Researcher: What surface of the target does this binder cover?

Modeller: A mostly helical face of RhaR, an HTH-type transcriptional activator from Bacteroidota. It runs from an alanine-rich stretch of helix to a tyrosine flanked by charged residues. The structures and binding effects described here may be plausible, but all are computed, not measured.

Researcher: The target sequence, possibly a single domain, is: MLLTIRNMVCDRCKAAVWRVITAQGLAVRHVELGEVELGGQPTLDDLHKLNAALQAEGFELVDDRDAALIARIKAVIVKLVHHSGDTDGRVKLAAHVADALHKDYSTLSALFSQVEGITIEHYFLLQRLERVKELIKYGELNLSEIAFRTGFSSVAHLSTQFKKLTGMTPSAFKKMGQGRKELDKVG

The starting minibinder, 86 residues long, is: NDREFLERYRRLREAQDRFYLAILAIEARDGEVSPAAARAVFRETLRDTGVPPPPNLSFSPSDTADDIIYRFEDFIFGEIEELLNQ

Predicted structure:
Amino acid sequence: MLLTIRNMVCDRCKAAVWRVITAQGLAVRHVELGEVELGGQPTLDDLHKLNAALQAEGFELVDDRDAALIARIKAVIVKLVHHSGDTDGRVKLAAHVADALHKDYSTLSALFSQVEGITIEHYFLLQRLERVKELIKYGELNLSEIAFRTGFSSVAHLSTQFKKLTGMTPSAFKKMGQGRKELDKVG
Amino acid sequence: NDREFLERYRRLREAQDRFYLAILAIEARDGEVSPAAARAVFRETLRDTGVPPPPNLSFSPSDTADDIIYRFEDFIFGEIEELLNQ
């Protein structure tokens, strides 16, 4: 069974949550930030006791409605990234997300940050950079075309954000992935 | 329902991530990705993540590895879009 857990936003929290769950006599298969997979089929009583134990440590089970809402936020952002974001603007991101989910953005932002440990805006940036990596590997577009397609204002803007989050420039990333490969153009 | 949405969305995202990493691994090992390798990863990724394949999935002998990679991406994003509309 998959559970979503509020305030599990750091690696030390994984160990604490793991101990709390096992102390309740429940099997844990996997723990990630904000998510736990149980090995068995807990009863509703098991989940109520688990939630009380989690709350004592500053965590909380997120009900399926709120967990689905977080997943819908992520899906909206993934869709936005792949529809060729030709404009950058946090105002447009916030309005787009709020409109798509028919919910107040501040409410969505608070819930998302408490579970994911990052803001919706930061998640959007991460998805755009993952898309940049994919487009680099496909080898069909130059960096200027990639920046335009992924909604960066320039190659310089893309390179700064890419390096900040990956530790290397997009050009260095391309060369590293092409060590044995001739997808690069002759030139 | 909400739990069904969560489980389906997670599988689609996992399939996307596994496919991308498998393609990168093949490229790093072999210097390129053959169409045969891309087709194999396409089917294996969907099987391993439990994502139902597109109906009547078939590949043309003229499909390049890039054609197959783009088709996987389009499939996953189409499924995410369908899921949002439910």
């Amino acid at each position: 069974m998959l559970l979503t857990i509020r305030n599990m936003v750091c690696d030390r929290c994984k160990a604490a949550v793991w101990r709390v769950i096992t102390a309740q006599g429940l099997a844990v298969r996997h723990v990630e930030l904000g998510e736990v997979e149980l090995g068995g089929q807990p009863t509703l009583d098991d989940l109520h006791k688990l939630n009380a134990a989690l709350q004592a440590e500053g965590f909380e089970l997120v009900d399926d409605r709120d967990a689905a809402l977080i997943a819908r936020i992520k899906a909206v952002i993934v869709k936005l990234v792949h529809h060729s974001g030709d404009t950058d603007g946090r105002v447009k991101l916030a309005a787009h997300v709020a409109d798509a989910l028919h919910k107040d953005y501040s409410t969505l932002s608070a819930l998302f940050s408490q579970v994911e440990g990052i803001t919706i805006e930061h998640y959007f940036l991460l998805q755009r950079l993952e898309r940049v990596k994919e487009l680099i590997k496909y080898g069909e577009l130059n960096l200027s075309e990639i920046a335009f397609r992924t909604g960066f204002s320039s190659v310089a803007h893309l390179s700064t954000q890419f390096k900040k989050l990956t530790g290397m420039t997009p050009s260095a990333f391309k060369k590293m992935g092409q060590g044995r490969k001739e997808l690069d153009k002759v030139g | 329902n909400d739990r069904e949405f969560l489980e389906r969305y997670r599988r689609l995202r996992e399939a996307q991530d596994r496919f991308y990493l498998a393609i990168l691994a093949i490229e790093a090992r072999d210097g390129e990705v053959s169409p045969a390798a891309a087709r194999a990863v396409f089917r294996e990724t969907l099987r391993d993540t439990g994502v139902p394949p597109p109906p009547n999935l078939s590949f043309s002998p003229s499909d390049t590895a890039d054609d197959i990679i783009y088709r996987f991406e389009d499939f996953i994003f189409g499924e995410i879009e369908e899921l949002l509309n439910q």

The first trial changes binder glycine 31 to tryptophan. This loop glycine only grazes target Arg180. What happens?

Modeller: The variant ranks far lower, with no reliable placement on the target. The loop may need glycine's flexibility or lack room for a large ring. The starting design remains the baseline, the design each trial builds on.

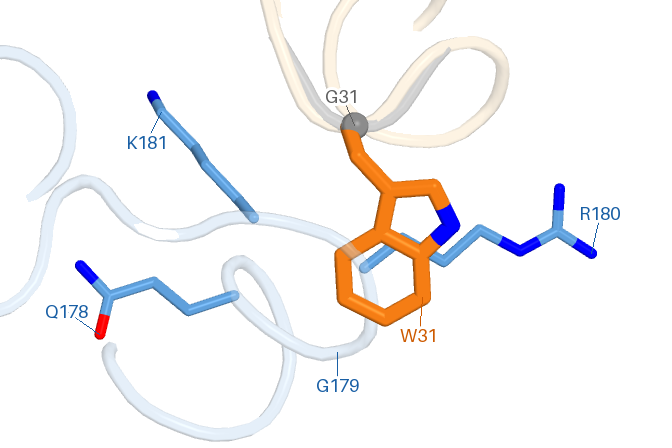
Glycine 31 to tryptophan, overlaid on the earlier pose, with the old residue gray, the new one orange, and target Gln178, Gly179, Arg180 and Lys181 blue. Each close-up shows one of several predicted models, with close polar atoms joined by dashes; the text counts only contacts that most of the models share.

Researcher: What about aspartate 66 to lysine, in binder helix 3? The aspartate brushes target Tyr138.

Modeller: That is computed to be favorable and enters the baseline. Lys66 hydrogen-bonds to the backbone of target Tyr138, probably helped by its reach and its ability to donate to a carbonyl. Binder Glu27 also gains a salt bridge with target Lys137, and binder Glu73 a hydrogen bond to Tyr138.

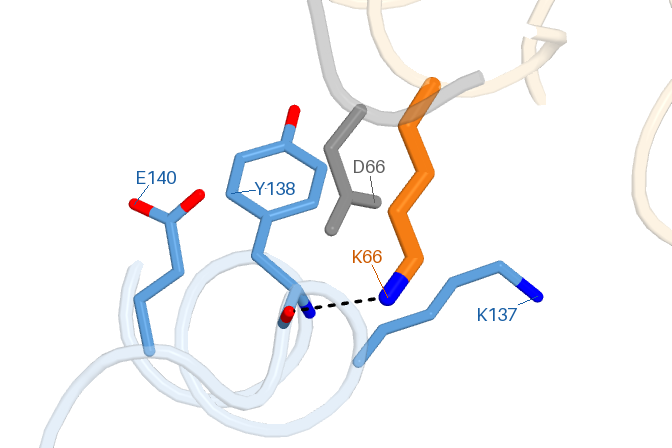
Aspartate 66 to lysine, beside target Lys137, Tyr138 and Glu140.

Researcher: Next come glutamate 81 to asparagine and leucine 84 to tryptophan, together in helix 3. Both original residues rest against target Lys79, and the leucine also meets Ala75 and Val76.

Modeller: The pair is predicted to diminish binding greatly and is dropped. No dependable pose emerges. Tryptophan may crowd the target helix, and asparagine gives up a charge suited to Lys79, but their effects cannot be separated.

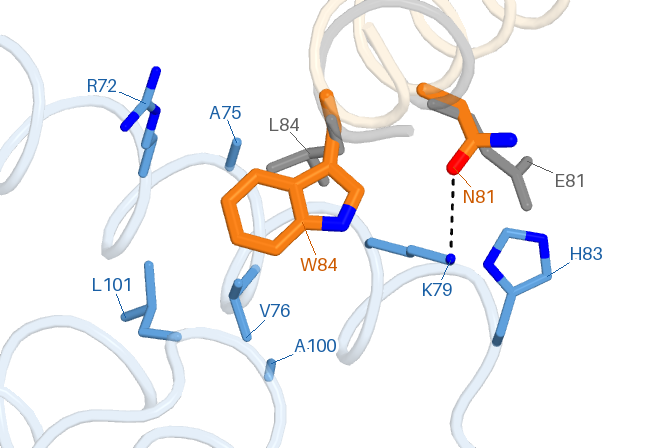
Glutamate 81 to asparagine and leucine 84 to tryptophan, with target Ala75, Val76, Lys79 and His83.

Researcher: In binder helix 1, Gln16 makes only glancing contact with target Glu134. How does glutamine 16 to lysine fare?

Modeller: It ranks higher and is kept. Lys16 forms a salt bridge with Glu134, so the gain plausibly comes from giving that acid an opposite charge to pair with.

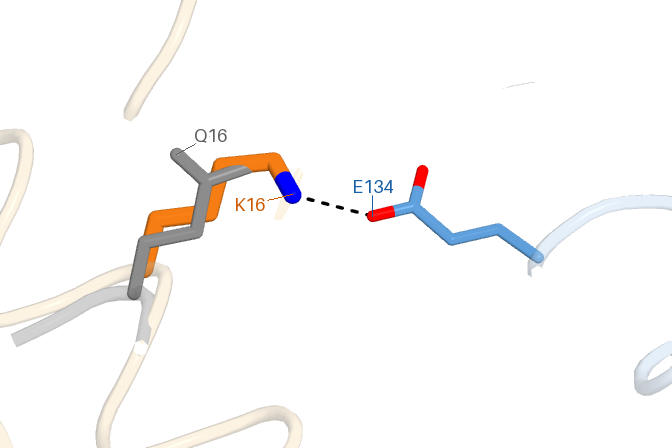
Glutamine 16 to lysine, with target Glu134.

Researcher: And arginine 10 to lysine with leucine 84 to phenylalanine? The arginine lies against target Leu2, and the leucine now against target Arg72, Ala75 and Val76.

Modeller: Together they are computed to be unfavorable, so the baseline stands. The binder sits differently, and Lys10 has no lasting contact. Phe84 meets target Val78, Lys79, His82 and His83, with a backbone hydrogen bond to His83. Either the shorter lysine or the bulkier ring might cause the shift, and fresh contacts need not mean a better design.

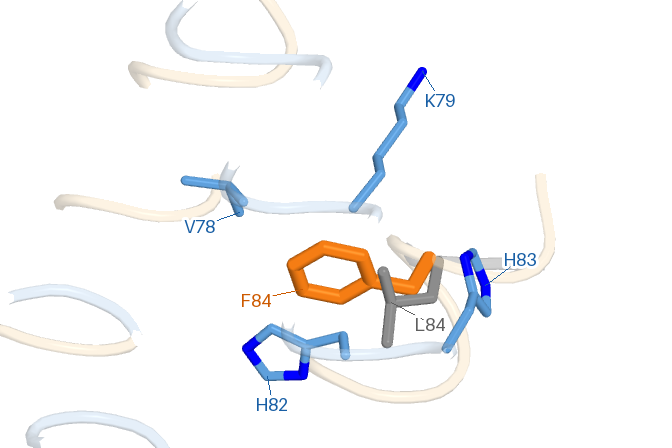
Leucine 84 to phenylalanine, with the earlier binder overlaid on the new pose, near target Val78, Lys79, His82 and His83.

Researcher: Binder Arg3 forms a salt bridge with target Asp64 and a hydrogen bond to the backbone of target Leu2. What does arginine 3 to glutamate do?

Modeller: It ranks much lower and is discarded. The binder has no well-defined position. Glutamate cannot donate that hydrogen bond, and it probably repels Asp64.

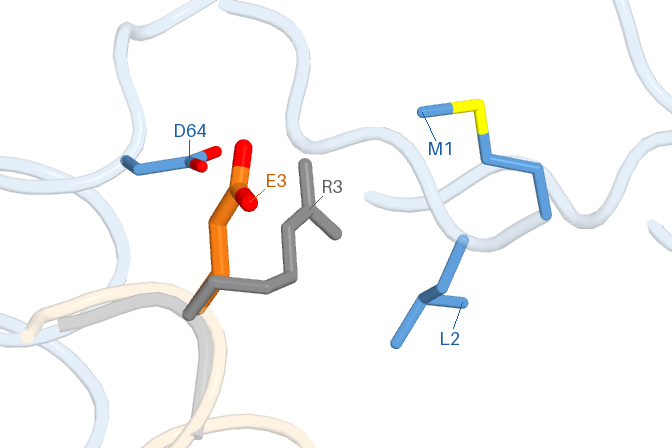
Arginine 3 to glutamate, overlaid on the earlier pose, with target Met1, Leu2 and Asp64.

Researcher: How about tyrosine 20 to arginine? This helix 1 ring leans on target Glu134.

Modeller: The mutation is computed to be strongly unfavorable, so the tyrosine stays. Arg20 only skims target Tyr138. Binder Lys66 gains packing on Tyr138, but binder Leu24 loses contact with target Lys137. The position seems to need the ring's packing more than a positive charge, even beside an acid.

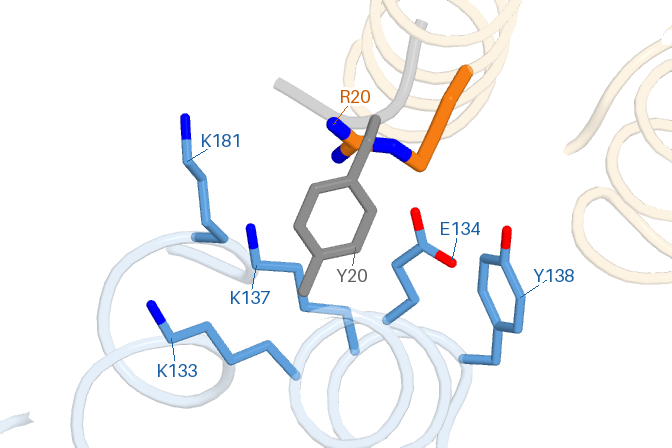
Tyrosine 20 to arginine, with target Glu134, Lys137 and Tyr138.

Researcher: Binder Arg13 has no consistent partner on the target. What comes of arginine 13 to lysine?

Modeller: The ranking is essentially unchanged, and the baseline keeps arginine. Lys13 just reaches target Tyr123 and Gln127, apparently too lightly to matter.

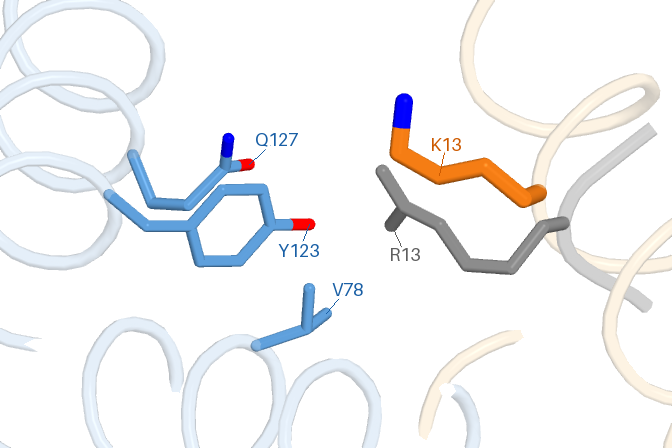
Arginine 13 to lysine, with target Val78, Tyr123 and Gln127.

Researcher: Then leucine 6 to isoleucine, in helix 1, where the leucine sits against target Ala67?

Modeller: This is predicted to boost binding and is carried forward. Ile6 contacts target Asp64 and Ala68 as well as Ala67, while binder Arg13 gains a hydrogen bond to target Gln127. Branching nearer the backbone may fit the shallow alanine surface better.

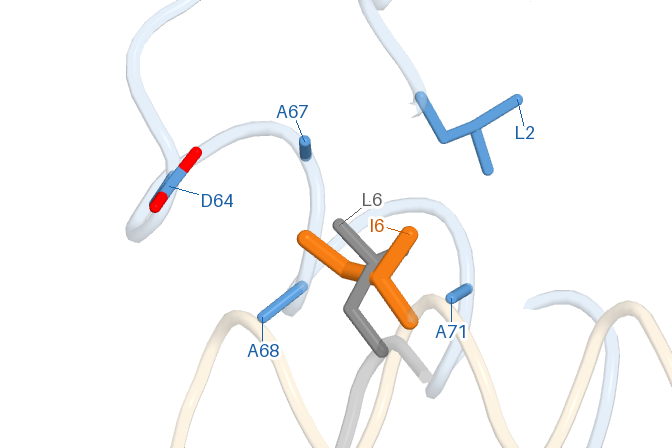
Leucine 6 to isoleucine, with target Asp64, Ala67 and Ala68.

Researcher: Binder Tyr9 covers target Ala71, Lys74 and Ala75. What about tyrosine 9 to phenylalanine?

Modeller: It ranks about level with the baseline and is not adopted. Phe9 covers the same residues, suggesting that the ring matters more than the hydroxyl. Elsewhere, binder Lys66 gains a salt bridge with target Glu140, while binder Tyr70 loses its hydrogen bond to that acid. Binder Arg13 loses its bond to target Gln127 and nears the like charge of target Lys74.

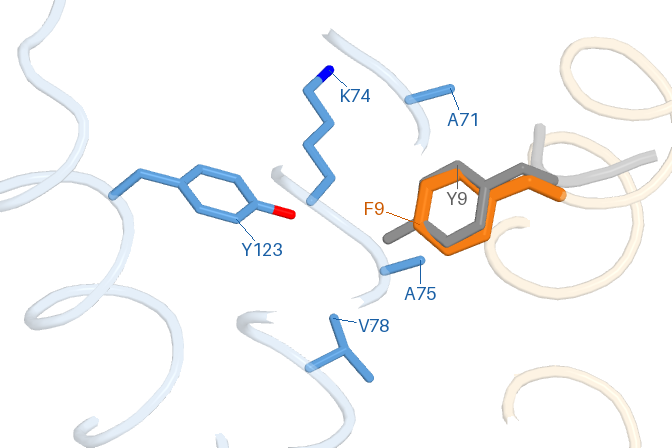
Tyrosine 9 to phenylalanine, with target Ala71, Lys74 and Ala75.

Researcher: Another trial combines phenylalanine 5 to arginine with glutamate 81 to glutamine. The phenylalanine rests on target Ala71 and Arg72, and the glutamate packs and forms a salt bridge with target Lys79.

Modeller: The combination ranks far lower and is set aside. No trustworthy pose is predicted. Arg5 may repel target Arg72, and glutamine cannot keep the salt bridge, though neither mutation is tested alone.

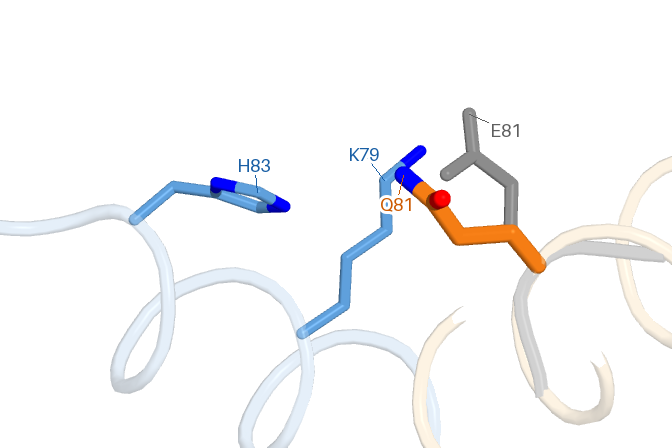
Glutamate 81 to glutamine, overlaid on the earlier pose, with target Lys79 and His83.

Researcher: In helix 3, binder Phe77 lies against target Val78 and His82. What follows from phenylalanine 77 to valine?

Modeller: It is predicted to diminish binding sharply, leaving the baseline as it is. The binder adopts another pose, with Val77 just brushing target Tyr138. In this sequence, losing the ring may unsettle how helix 3 docks.

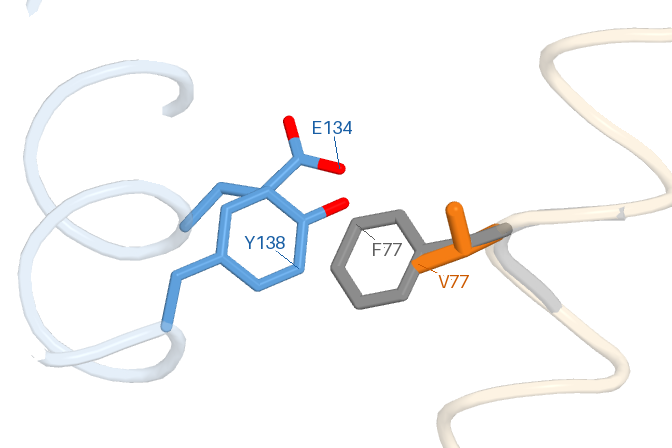
Phenylalanine 77 to valine, with the earlier binder overlaid on the new pose, near target Glu134 and Tyr138.

Researcher: What of lysine 66 to alanine with tyrosine 70 to alanine? The lysine bonds to the backbone of target Tyr138 and touches target Glu140. The binder's tyrosine packs against both and hydrogen-bonds to Glu140.

Modeller: That variant ranks lower and is not kept. Ala66 still touches both, but Ala70 has no stable contact. Binder Tyr20 and Phe77 gain packing, while binder Tyr9, Arg10 and Glu73 lose contacts. Removing the side-chain hydrogen bonds probably costs something, but each mutation's share is unknown.

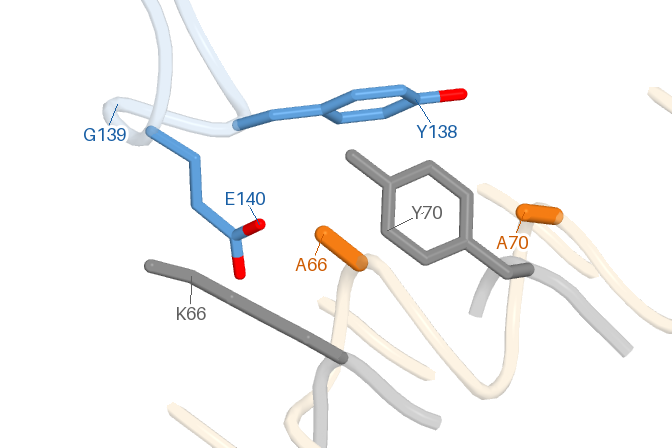
Lysine 66 to alanine and tyrosine 70 to alanine, with target Tyr138, Gly139 and Glu140.

Researcher: And isoleucine 6 to alanine? The isoleucine spans target Asp64, Ala67 and Ala68.

Modeller: It is computed to be unfavorable, so isoleucine remains. Ala6 scarcely reaches target Ala67, Ala68 and Ala71. Binder Arg10 loses salt bridges with target Glu35 and Glu37, although binder Glu73 gains contact with target His82. Taken with the leucine result, this suggests that both bulk and shape matter here.

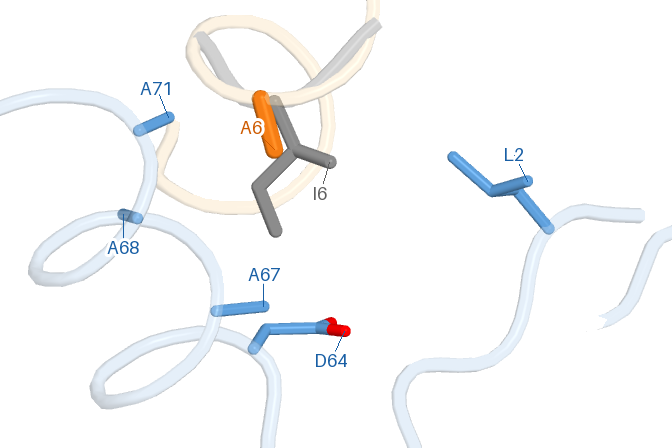
Isoleucine 6 to alanine, with target Asp64, Ala67, Ala68 and Ala71.

Researcher: How does leucine 21 to alanine fare together with phenylalanine 77 to valine? The leucine has no persistent target contact, and the phenylalanine meets target Val78 and His82.

Modeller: The pair ranks higher and becomes the baseline. Ala21 also lacks a steady partner, while Val77 sits against target His82 and His83. Binder Tyr20 gains packing on target Tyr138, though binder Lys66 and Glu73 lose hydrogen bonds to it, and binder Tyr70 loses its bond to target Glu140.

Valine alone ranks far lower against the same baseline, so Ala21 changes how it is tolerated. The contacts do not explain why; perhaps the binder's helices settle differently. The effect of Ala21 alone is unknown.

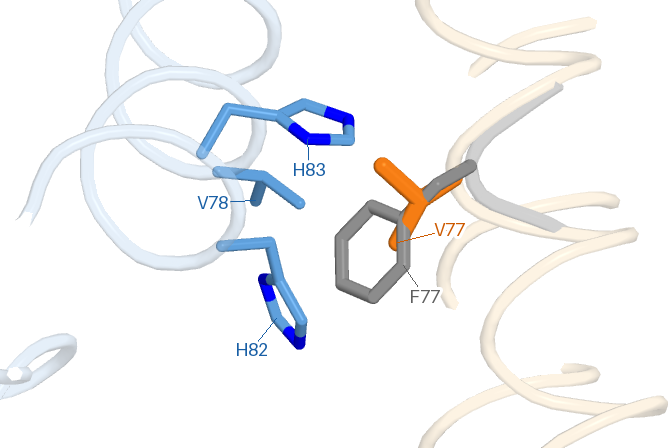
Phenylalanine 77 to valine, with target Val78, His82 and His83.

Researcher: Which design is best overall?

Modeller: That one, carrying Ile6, Lys16, Ala21, Lys66 and Val77. It ranks far higher than the start, and its interface is predicted with confidence. Its sequence is: NDREFIERYRRLREAKDRFYAAILAIEARDGEVSPAAARAVFRETLRDTGVPPPPNLSFSPSDTAKDIIYRFEDFIVGEIEELLNQ

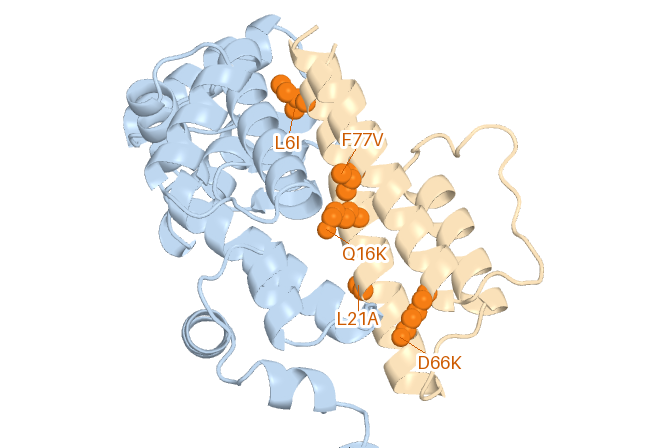
The whole final complex, with the target pale blue, the binder pale orange, and side chains that differ from the start as orange spheres.

Researcher: So what does this target want from a binder?

Modeller: The predictions favor hydrophobic side chains along the target helix from Ala67 to Val76: rings at binder positions 5 and 9, isoleucine at 6, and Ile80 and Leu84. Around these they favor complementary charges, with binder Arg3, Arg10 and Lys16 facing target Asp64, Glu35 and Glu134 respectively, and binder Glu81 beside target Lys79. Target Tyr138 is another focus, surrounded by binder Tyr20, Ile23, Lys66, Ile69 and Tyr70.

They disfavor an acid at binder position 3, alanine at 6, arginine at 20 and tryptophan at 31. Paired mutations also caution, less directly, against large rings at 84, arginine at 5, a neutral residue at 81, and trimming both 66 and 70. Valine at 77 is favored only alongside alanine at 21, so a residue outside the interface can decide what works within it.